Nanobody substitutions against a DUF5615 domain-containing protein

The surface this nanobody covers spans short helices, a strand and nearby loops, with an arginine-rich region beside a run of aromatic and other nonpolar side chains. It belongs to a DUF5615 domain-containing protein from Alphaproteobacteria.

Target sequence: MPKAATKLYLFLDNNVPDSIGRYLQRQGHSVQRQRFYIPADSPDPVVAMTALQARRILITQDKDFNSQRFQQDRFATLSRISLSGASVTLLPALKEHLALIEFKWSHGLQTKALRMIAFVKVGNVRFKA

Starting nanobody: EVQLVESGGGLVQPGGSLRLSCAASGFTVSSYLMSWVRQAPGKGLEWIGRISPLGFTFYNPSLKSLVTISRDNSKNTLYLQMNSLRAEDTATYYCARLDDTGFPEDISETYYWGQGTTVTVSS

Structure prediction before any mutation:
Amino acid sequence: MPKAATKLYLFLDNNVPDSIGRYLQRQGHSVQRQRFYIPADSPDPVVAMTALQARRILITQDKDFNSQRFQQDRFATLSRISLSGASVTLLPALKEHLALIEFKWSHGLQTKALRMIAFVKVGNVRFKA
Amino acid sequence: EVQLVESGGGLVQPGGSLRLSCAASGFTVSSYLMSWVRQAPGKGLEWIGRISPLGFTFYNPSLKSLVTISRDNSKNTLYLQMNSLRAEDTATYYCARLDDTGFPEDISETYYWGQGTTVTVSS
């Protein structure tokens, strides 16, 4: 995989473990965590809009963001990284696939892609158009 | 350039109230996490609270009942209201802008802050 110099700008919803935020920051990425910007129990549309307005990729474990309302209208440009699996596997899965995620993001900027959606678990990453 | 100028400090009697101001220039105050921090003589920094770009406020639990943070975006100014002041509230008070940090609770090295304003609580 090529070494991308692209810095990711990330918004972590409240259910993403802090260890993921610290890892991403150590990798040189910009991290914002939900509970410092909006209430920890904010509804999903508020979380999505906060990430959008901050021009950041949403990191989440919440499958609600797969629903149709987050694929259209004001959310059509929402980029996200969806993590799944047992809690102890989330950081290893992200470590395994981060380079490809960085590459996909950089490529999307070059080709002016509308957004990036990545689904990440141990042994697997996939992207949705 | 980015500047933060605190004001409103002074001598106040125990039980009194005081409102501190932080005039910001060189950036829009509502675009950043903004915090108040204090340092009592001979002590380390103590985080008081913060306000987010959308206006949500968060406080040090030990100070929550005594302080209120607010903002006037038209004046690009942050405020700290303090009530029921005690001698242990004697400190230099700083406002701070947090840049590009994922862990603002780690207050040691991520702040851009002013010179401070001194509050003395004494009879």

Every structure here, and every gain, loss or lack of change, is computed rather than measured. Numbering is sequential along each chain, not by an antibody scheme. Substitutions are always in the binder, at positions 33 (CDR1), 50–58 (CDR2) or 100–107 (CDR3). Each round starts from the best design so far, called the reference.

1. Problem: Ser52 rests against target Tyr37 and hydrogen-bonds to its backbone. What does Ser52 to Ala do? Solution: Predicted binding is stronger, and Ala52 enters the reference. It still touches Tyr37, suggesting that a small nonpolar group serves here better than a hydroxyl that must shed water.

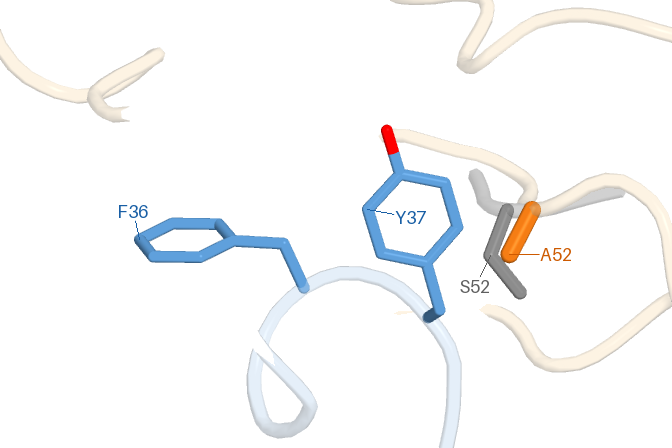
Ser52 to Ala beside target Phe36 and Tyr37, with the old side chain gray, the new one orange and target residues blue. Dashes in these pictures mark polar contacts in a single prediction; a bond that most other predictions lack is treated as absent in the text.

2. Problem: Phe103 lies against target Asp18, Gly21, Arg22 and Arg33. How does Phe103 to Met fare? Solution: Predicted binding is weaker, so Phe103 stays. Met touches target Arg33 and Phe36 instead, while binder Glu105 and Asp106 lose their salt bridges to the two arginines. A flat ring may brace this loop better than a flexible chain.

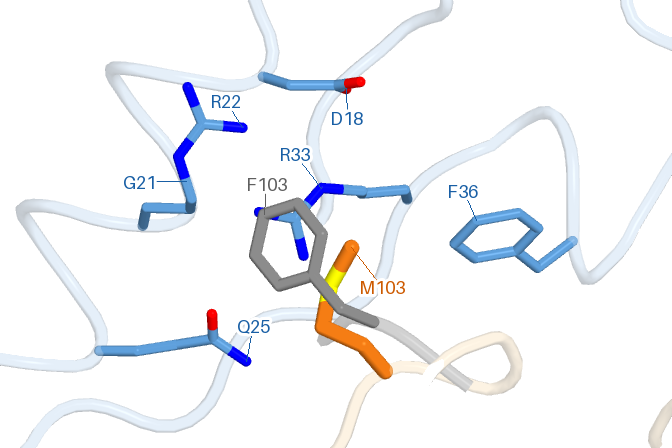
Phe103 to Met among target Asp18, Gly21, Arg22, Arg33 and Phe36.

3. Problem: Asp100 hydrogen-bonds to target Ser30 and pairs with target Arg56. What follows from Asp100 to Leu? Solution: The result is weaker predicted binding, and Asp100 is retained. Leu meets target Phe36, and its backbone bonds to target Tyr37. These contacts apparently do not repay the loss of the carboxylate's polar partners.

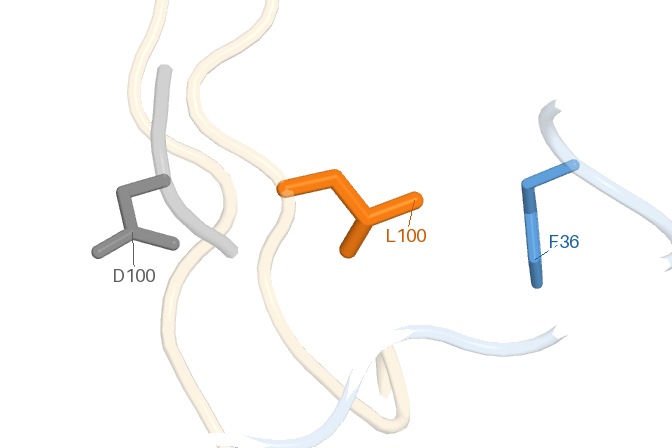
Asp100 to Leu near target Phe36, with the old binder overlaid on the new pose.

4. Problem: Phe103 sits by target Arg22 and Arg33, whereas Ile107 has no lasting target contact. What happens with Phe103 to Met plus Ile107 to Phe? Solution: The pair makes predicted binding weaker and is dropped. Met touches only target Phe36, Phe107 finds no steady partner, and binder Glu105 loses its bridge to Arg33. Round 2 suggests that Met103 could account for the decline.

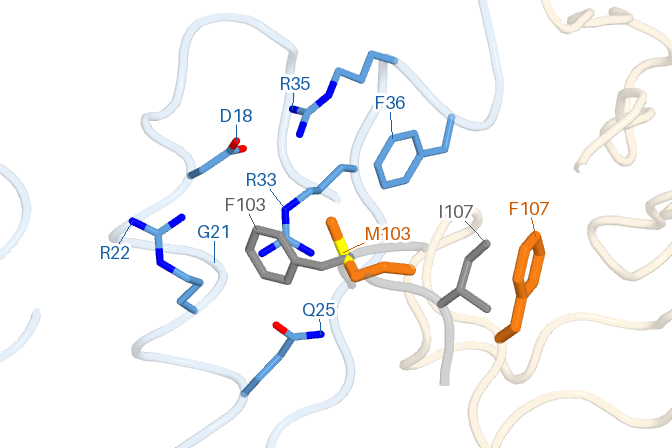
Phe103 to Met and Ile107 to Phe, with target Arg22, Arg33 and Phe36.

5. Problem: Phe103 to Gly removes the side chain covering target Gly21, Arg22 and Arg33. What is the effect? Solution: Predicted binding is far weaker, and the reference stands. Gly offers only a backbone hydrogen bond to target Gln25, and binder Asp106 loses its bridge to Arg22. Lost packing and a looser loop are likely causes.

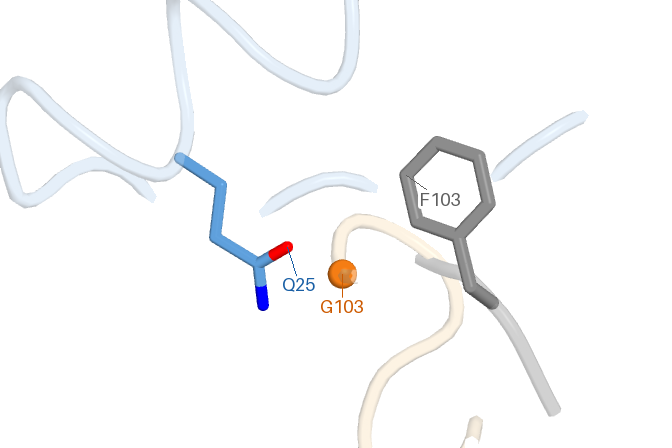
Phe103 to Gly near target Gln25, with the old binder overlaid on the new pose.

6. Problem: Phe56 touches target Ile38 and Pro39, and Phe103 reaches from target Asp18 to Arg33. How do Phe56 to Met and Phe103 to Trp perform together? Solution: They give stronger predicted binding, and both join the reference. Met keeps the same partners, while Trp lies against target Gly21, Arg22, Gln25 and Arg33. Its broad ring plausibly suits the arginines, though neither substitution can be credited alone.

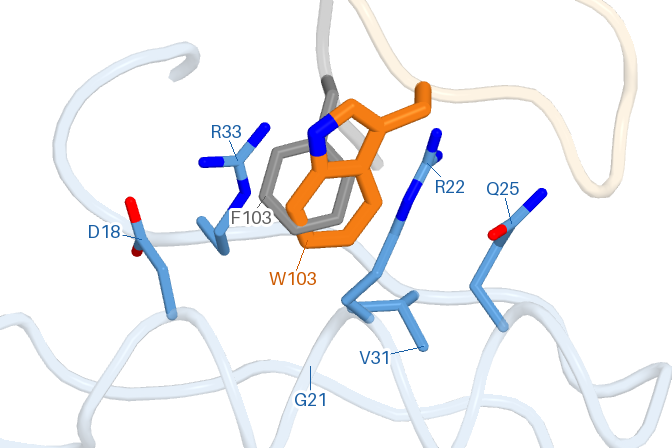
Phe103 to Trp among target Gly21, Arg22, Gln25 and Arg33.

7. Problem: Leu33 touches target Tyr37, and Phe58 touches target Phe36 and Tyr37. What comes of Leu33 to Val with Phe58 to Tyr? Solution: Predicted binding becomes much weaker, and neither is kept. The model cannot place this variant reliably, so contacts offer no explanation. Either the shorter Val or the added hydroxyl could be responsible.

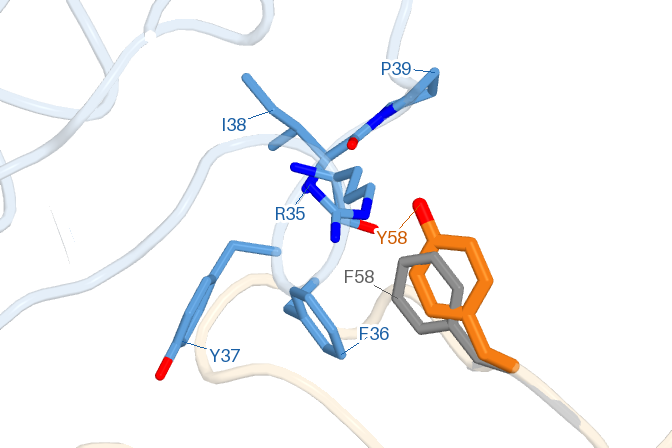
Phe58 to Tyr, overlaid on the earlier pose near target Phe36, Tyr37 and Ile38.

8. Problem: Trp103 covers target Gly21, Arg22, Gln25 and Arg33. What does Trp103 to His bring? Solution: It brings far weaker predicted binding, so Trp103 remains. His hydrogen-bonds to both arginines and touches target Phe36, but leaves Gly21 and Gln25, and binder Glu105 loses its bridge to Arg33. Polar bonds seem a poor exchange for broad packing.

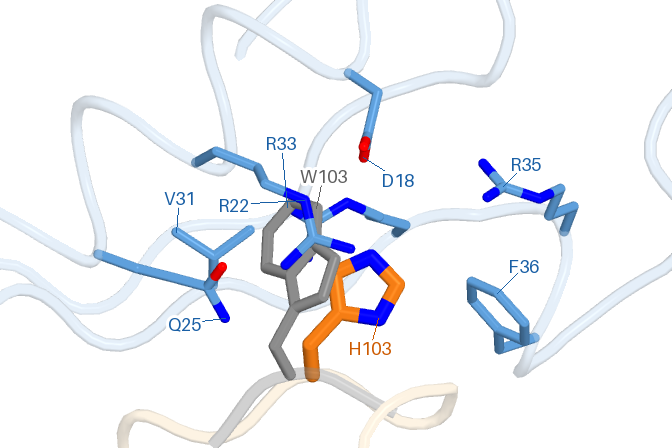
Trp103 to His beside target Arg22, Gln25, Arg33 and Phe36.

9. Problem: Trp103 to Met replaces the ring against target Arg22 and Arg33 with an unbranched chain. Which way does the prediction move? Solution: Predicted binding is much weaker, leaving the reference unchanged. No dependable pose emerges, but the direction agrees with round 2 and with a preference for a large aromatic group.

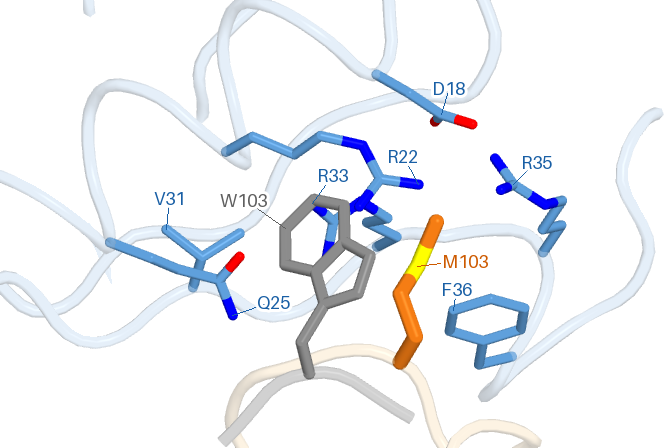
Trp103 to Met with target Arg22, Gln25, Arg33 and Phe36.

10. Problem: Phe58 contacts target Phe36 and Tyr37, while Asp100 now pairs with target Lys7 and bonds through its backbone to target Ser30. What about Phe58 to Trp with Asp100 to Tyr? Solution: Both are discarded, as predicted binding is far weaker. The binder's placement is uncertain. Crowding or the lost charge may contribute, and the two substitutions cannot be separated.

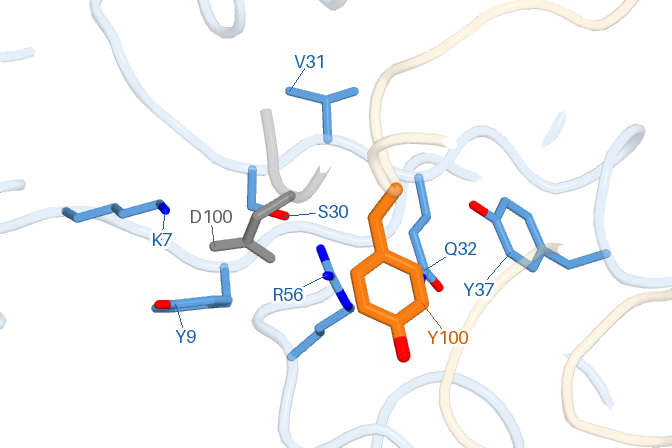
Asp100 to Tyr, overlaid on the earlier pose near target Lys7, Ser30 and Arg56.

11. Problem: Arg50 lies against target Phe36 and hydrogen-bonds to its backbone. How does Arg50 to Leu compare? Solution: With Leu, predicted binding is weaker, so Arg50 stays. Leu still touches Phe36 but cannot make the bond, and binder Ala52, Met56 and Phe58 each lose a contact. Arg may help seat the whole of CDR2.

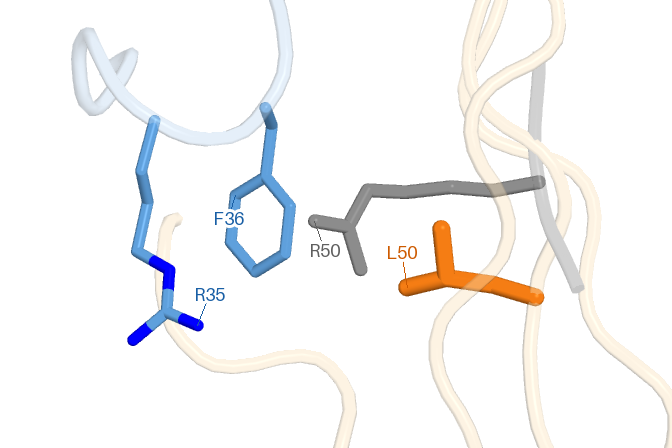
Arg50 to Leu beside target Arg35 and Phe36.

12. Problem: Leu54 only grazes target Ile38, Thr50 and Gln53. What results from Leu54 to Thr? Solution: Predicted binding is about the same, and the reference keeps Leu54. Thr hydrogen-bonds to the backbone of target Tyr37, a gain perhaps offset by the cost of displacing water.

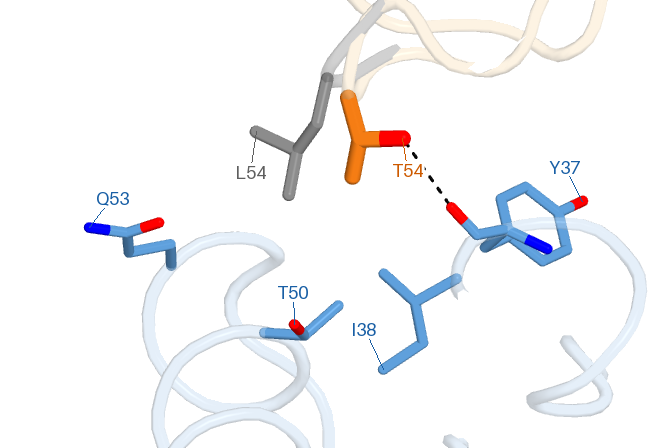
Leu54 to Thr near target Tyr37, Ile38, Thr50 and Gln53.

13. Problem: Pro53 rests on target Tyr37. What is the outcome of Pro53 to Phe? Solution: Predicted binding turns far weaker, and Pro53 is retained. Phe keeps Tyr37 and adds target Ala54, so the contacts do not explain the drop. Proline's compact, rigid ring may be shaping the loop.

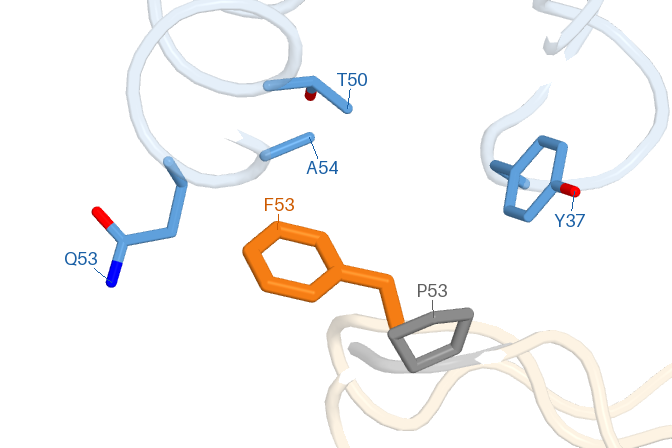
Pro53 to Phe near target Tyr37, Thr50, Gln53 and Ala54.

14. Problem: Asp106 forms a salt bridge with target Arg22. How does Asp106 to Gly turn out? Solution: Much weaker predicted binding rules it out. The variant has no trustworthy pose, but losing the charge pair and freeing the backbone could both unsettle CDR3.

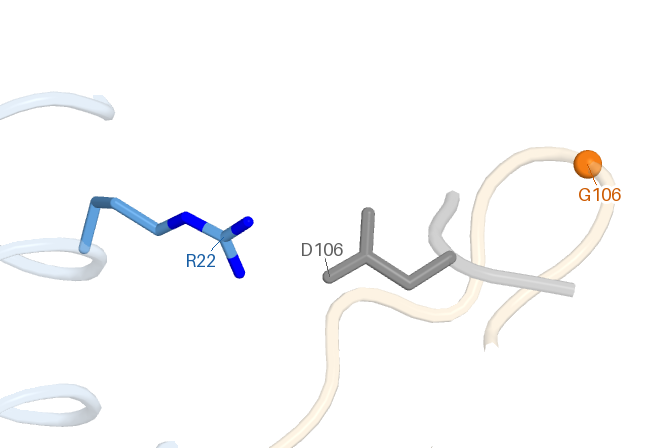
Asp106 to Gly, overlaid on the earlier pose beside target Arg22.

15. Problem: Met56 touches target Ile38 and Pro39, and Trp103 spans target Arg22 and Arg33. What do Met56 to Phe and Trp103 to Gln do? Solution: Together they leave predicted binding weaker, and neither carries forward. Phe keeps Met's partners. Gln touches target Gln25 and hydrogen-bonds to Arg33 and the target Val31 backbone, while binder Asp106 loses its salt bridge. The missing Trp ring is a plausible cause, though it is not isolated here.

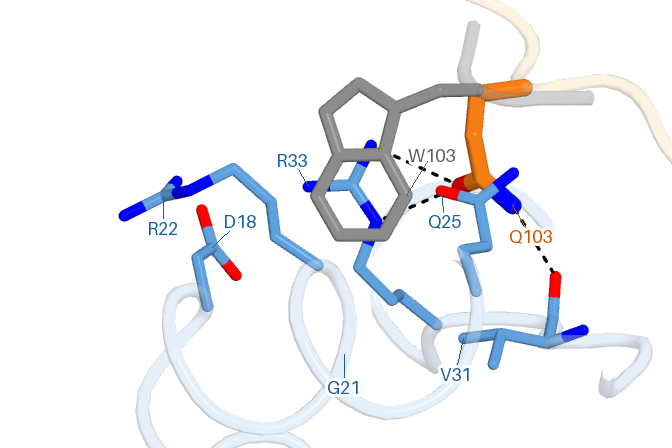
Trp103 to Gln among target Arg22, Gln25, Val31 and Arg33.

16. Problem: Trp103 to Asp puts a negative charge where the ring meets target Arg22 and Arg33. What happens? Solution: Predicted binding is far weaker, and the reference holds. The binder shifts, Asp merely brushes target Phe36, and binder Glu105 loses its bridge to Arg33. This position appears to need surface coverage more than opposite charge.

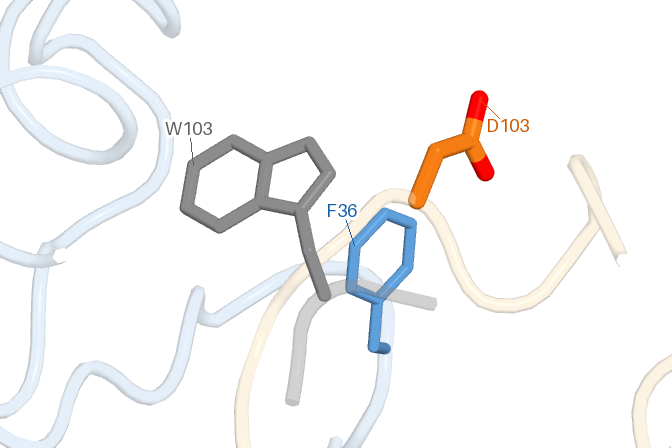
Trp103 to Asp near target Phe36, with the old binder overlaid on the new pose.

17. Problem: Asp100 pairs with target Lys7, and Trp103 lies against the target's arginines. What follows from Asp100 to Glu with Trp103 to Asp? Solution: This pair also gives much weaker predicted binding and is set aside. No reliable arrangement is found. Asp103 alone causes a large loss in round 16, so the effect of Glu100 remains unknown.

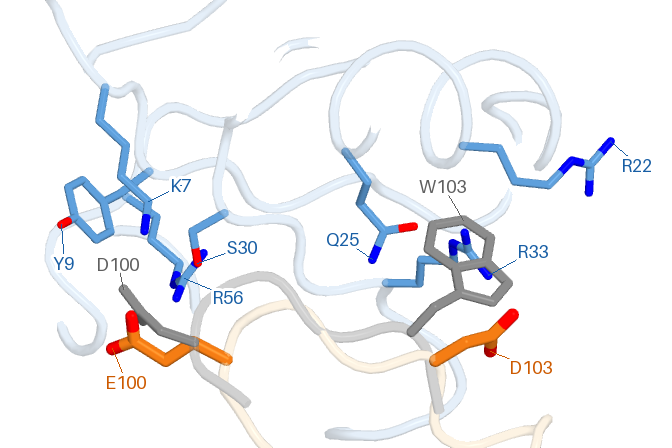
Trp103 to Asp and Asp100 to Glu, with target Lys7, Arg22, Ser30 and Arg33.

18. Problem: Met56 sits against target Ile38 and Pro39. How does Met56 to Trp fare? Solution: Predicted binding is stronger, and Trp56 enters the reference. It keeps both partners, while binder Phe58 regains Ile38 and binder Arg50 adds a hydrogen bond to the target Arg35 backbone. The wider ring probably covers this nonpolar patch more fully.

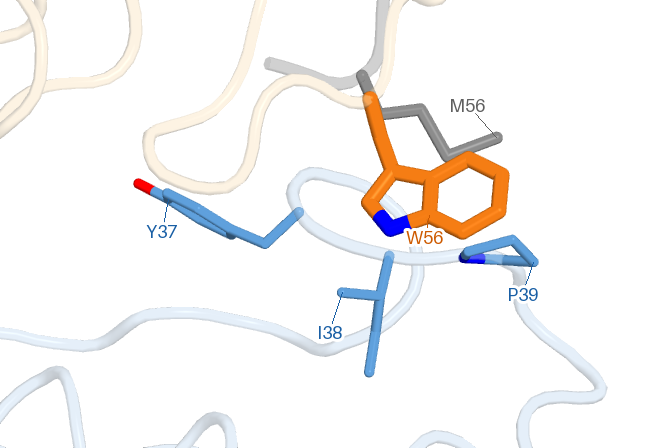
Met56 to Trp beside target Tyr37, Ile38 and Pro39.

The best design overall carries Ser52 to Ala, Phe56 to Trp and Phe103 to Trp. Its predicted binding is far stronger than that of the starting nanobody, and its interface is modelled with confidence.

Final nanobody: EVQLVESGGGLVQPGGSLRLSCAASGFTVSSYLMSWVRQAPGKGLEWIGRIAPLGWTFYNPSLKSLVTISRDNSKNTLYLQMNSLRAEDTATYYCARLDDTGWPEDISETYYWGQGTTVTVSS

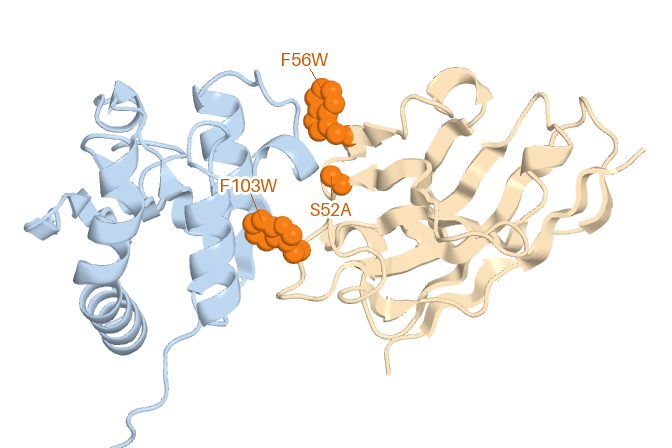
The final complex, with the target pale blue, the binder pale orange and side chains that differ from the start as orange spheres.

On the target's stretch from Phe36 to Pro39, the predictions favor nonpolar binder side chains: small Ala52, rigid Pro53 and broad Trp56, supported by Leu33 and Phe58. Binder Arg50 adds hydrogen bonds to the target backbone, and position 54 accepts either Leu or Thr.

Around target Arg22 and Arg33, they favor a large aromatic residue at binder position 103, flanked by acids. Binder Asp100 pairs with target Lys7, Asp106 with target Arg22, and Glu105 with target Arg33 and Arg35, although Glu105 also lies near the like charge of target Asp18 and is never varied. The predictions argue against small, flexible or polar replacements at 103, Phe at 53, and removing the charges at 50, 100 or 106. Extra hydrogen bonds alone are no sign of stronger predicted binding on this surface.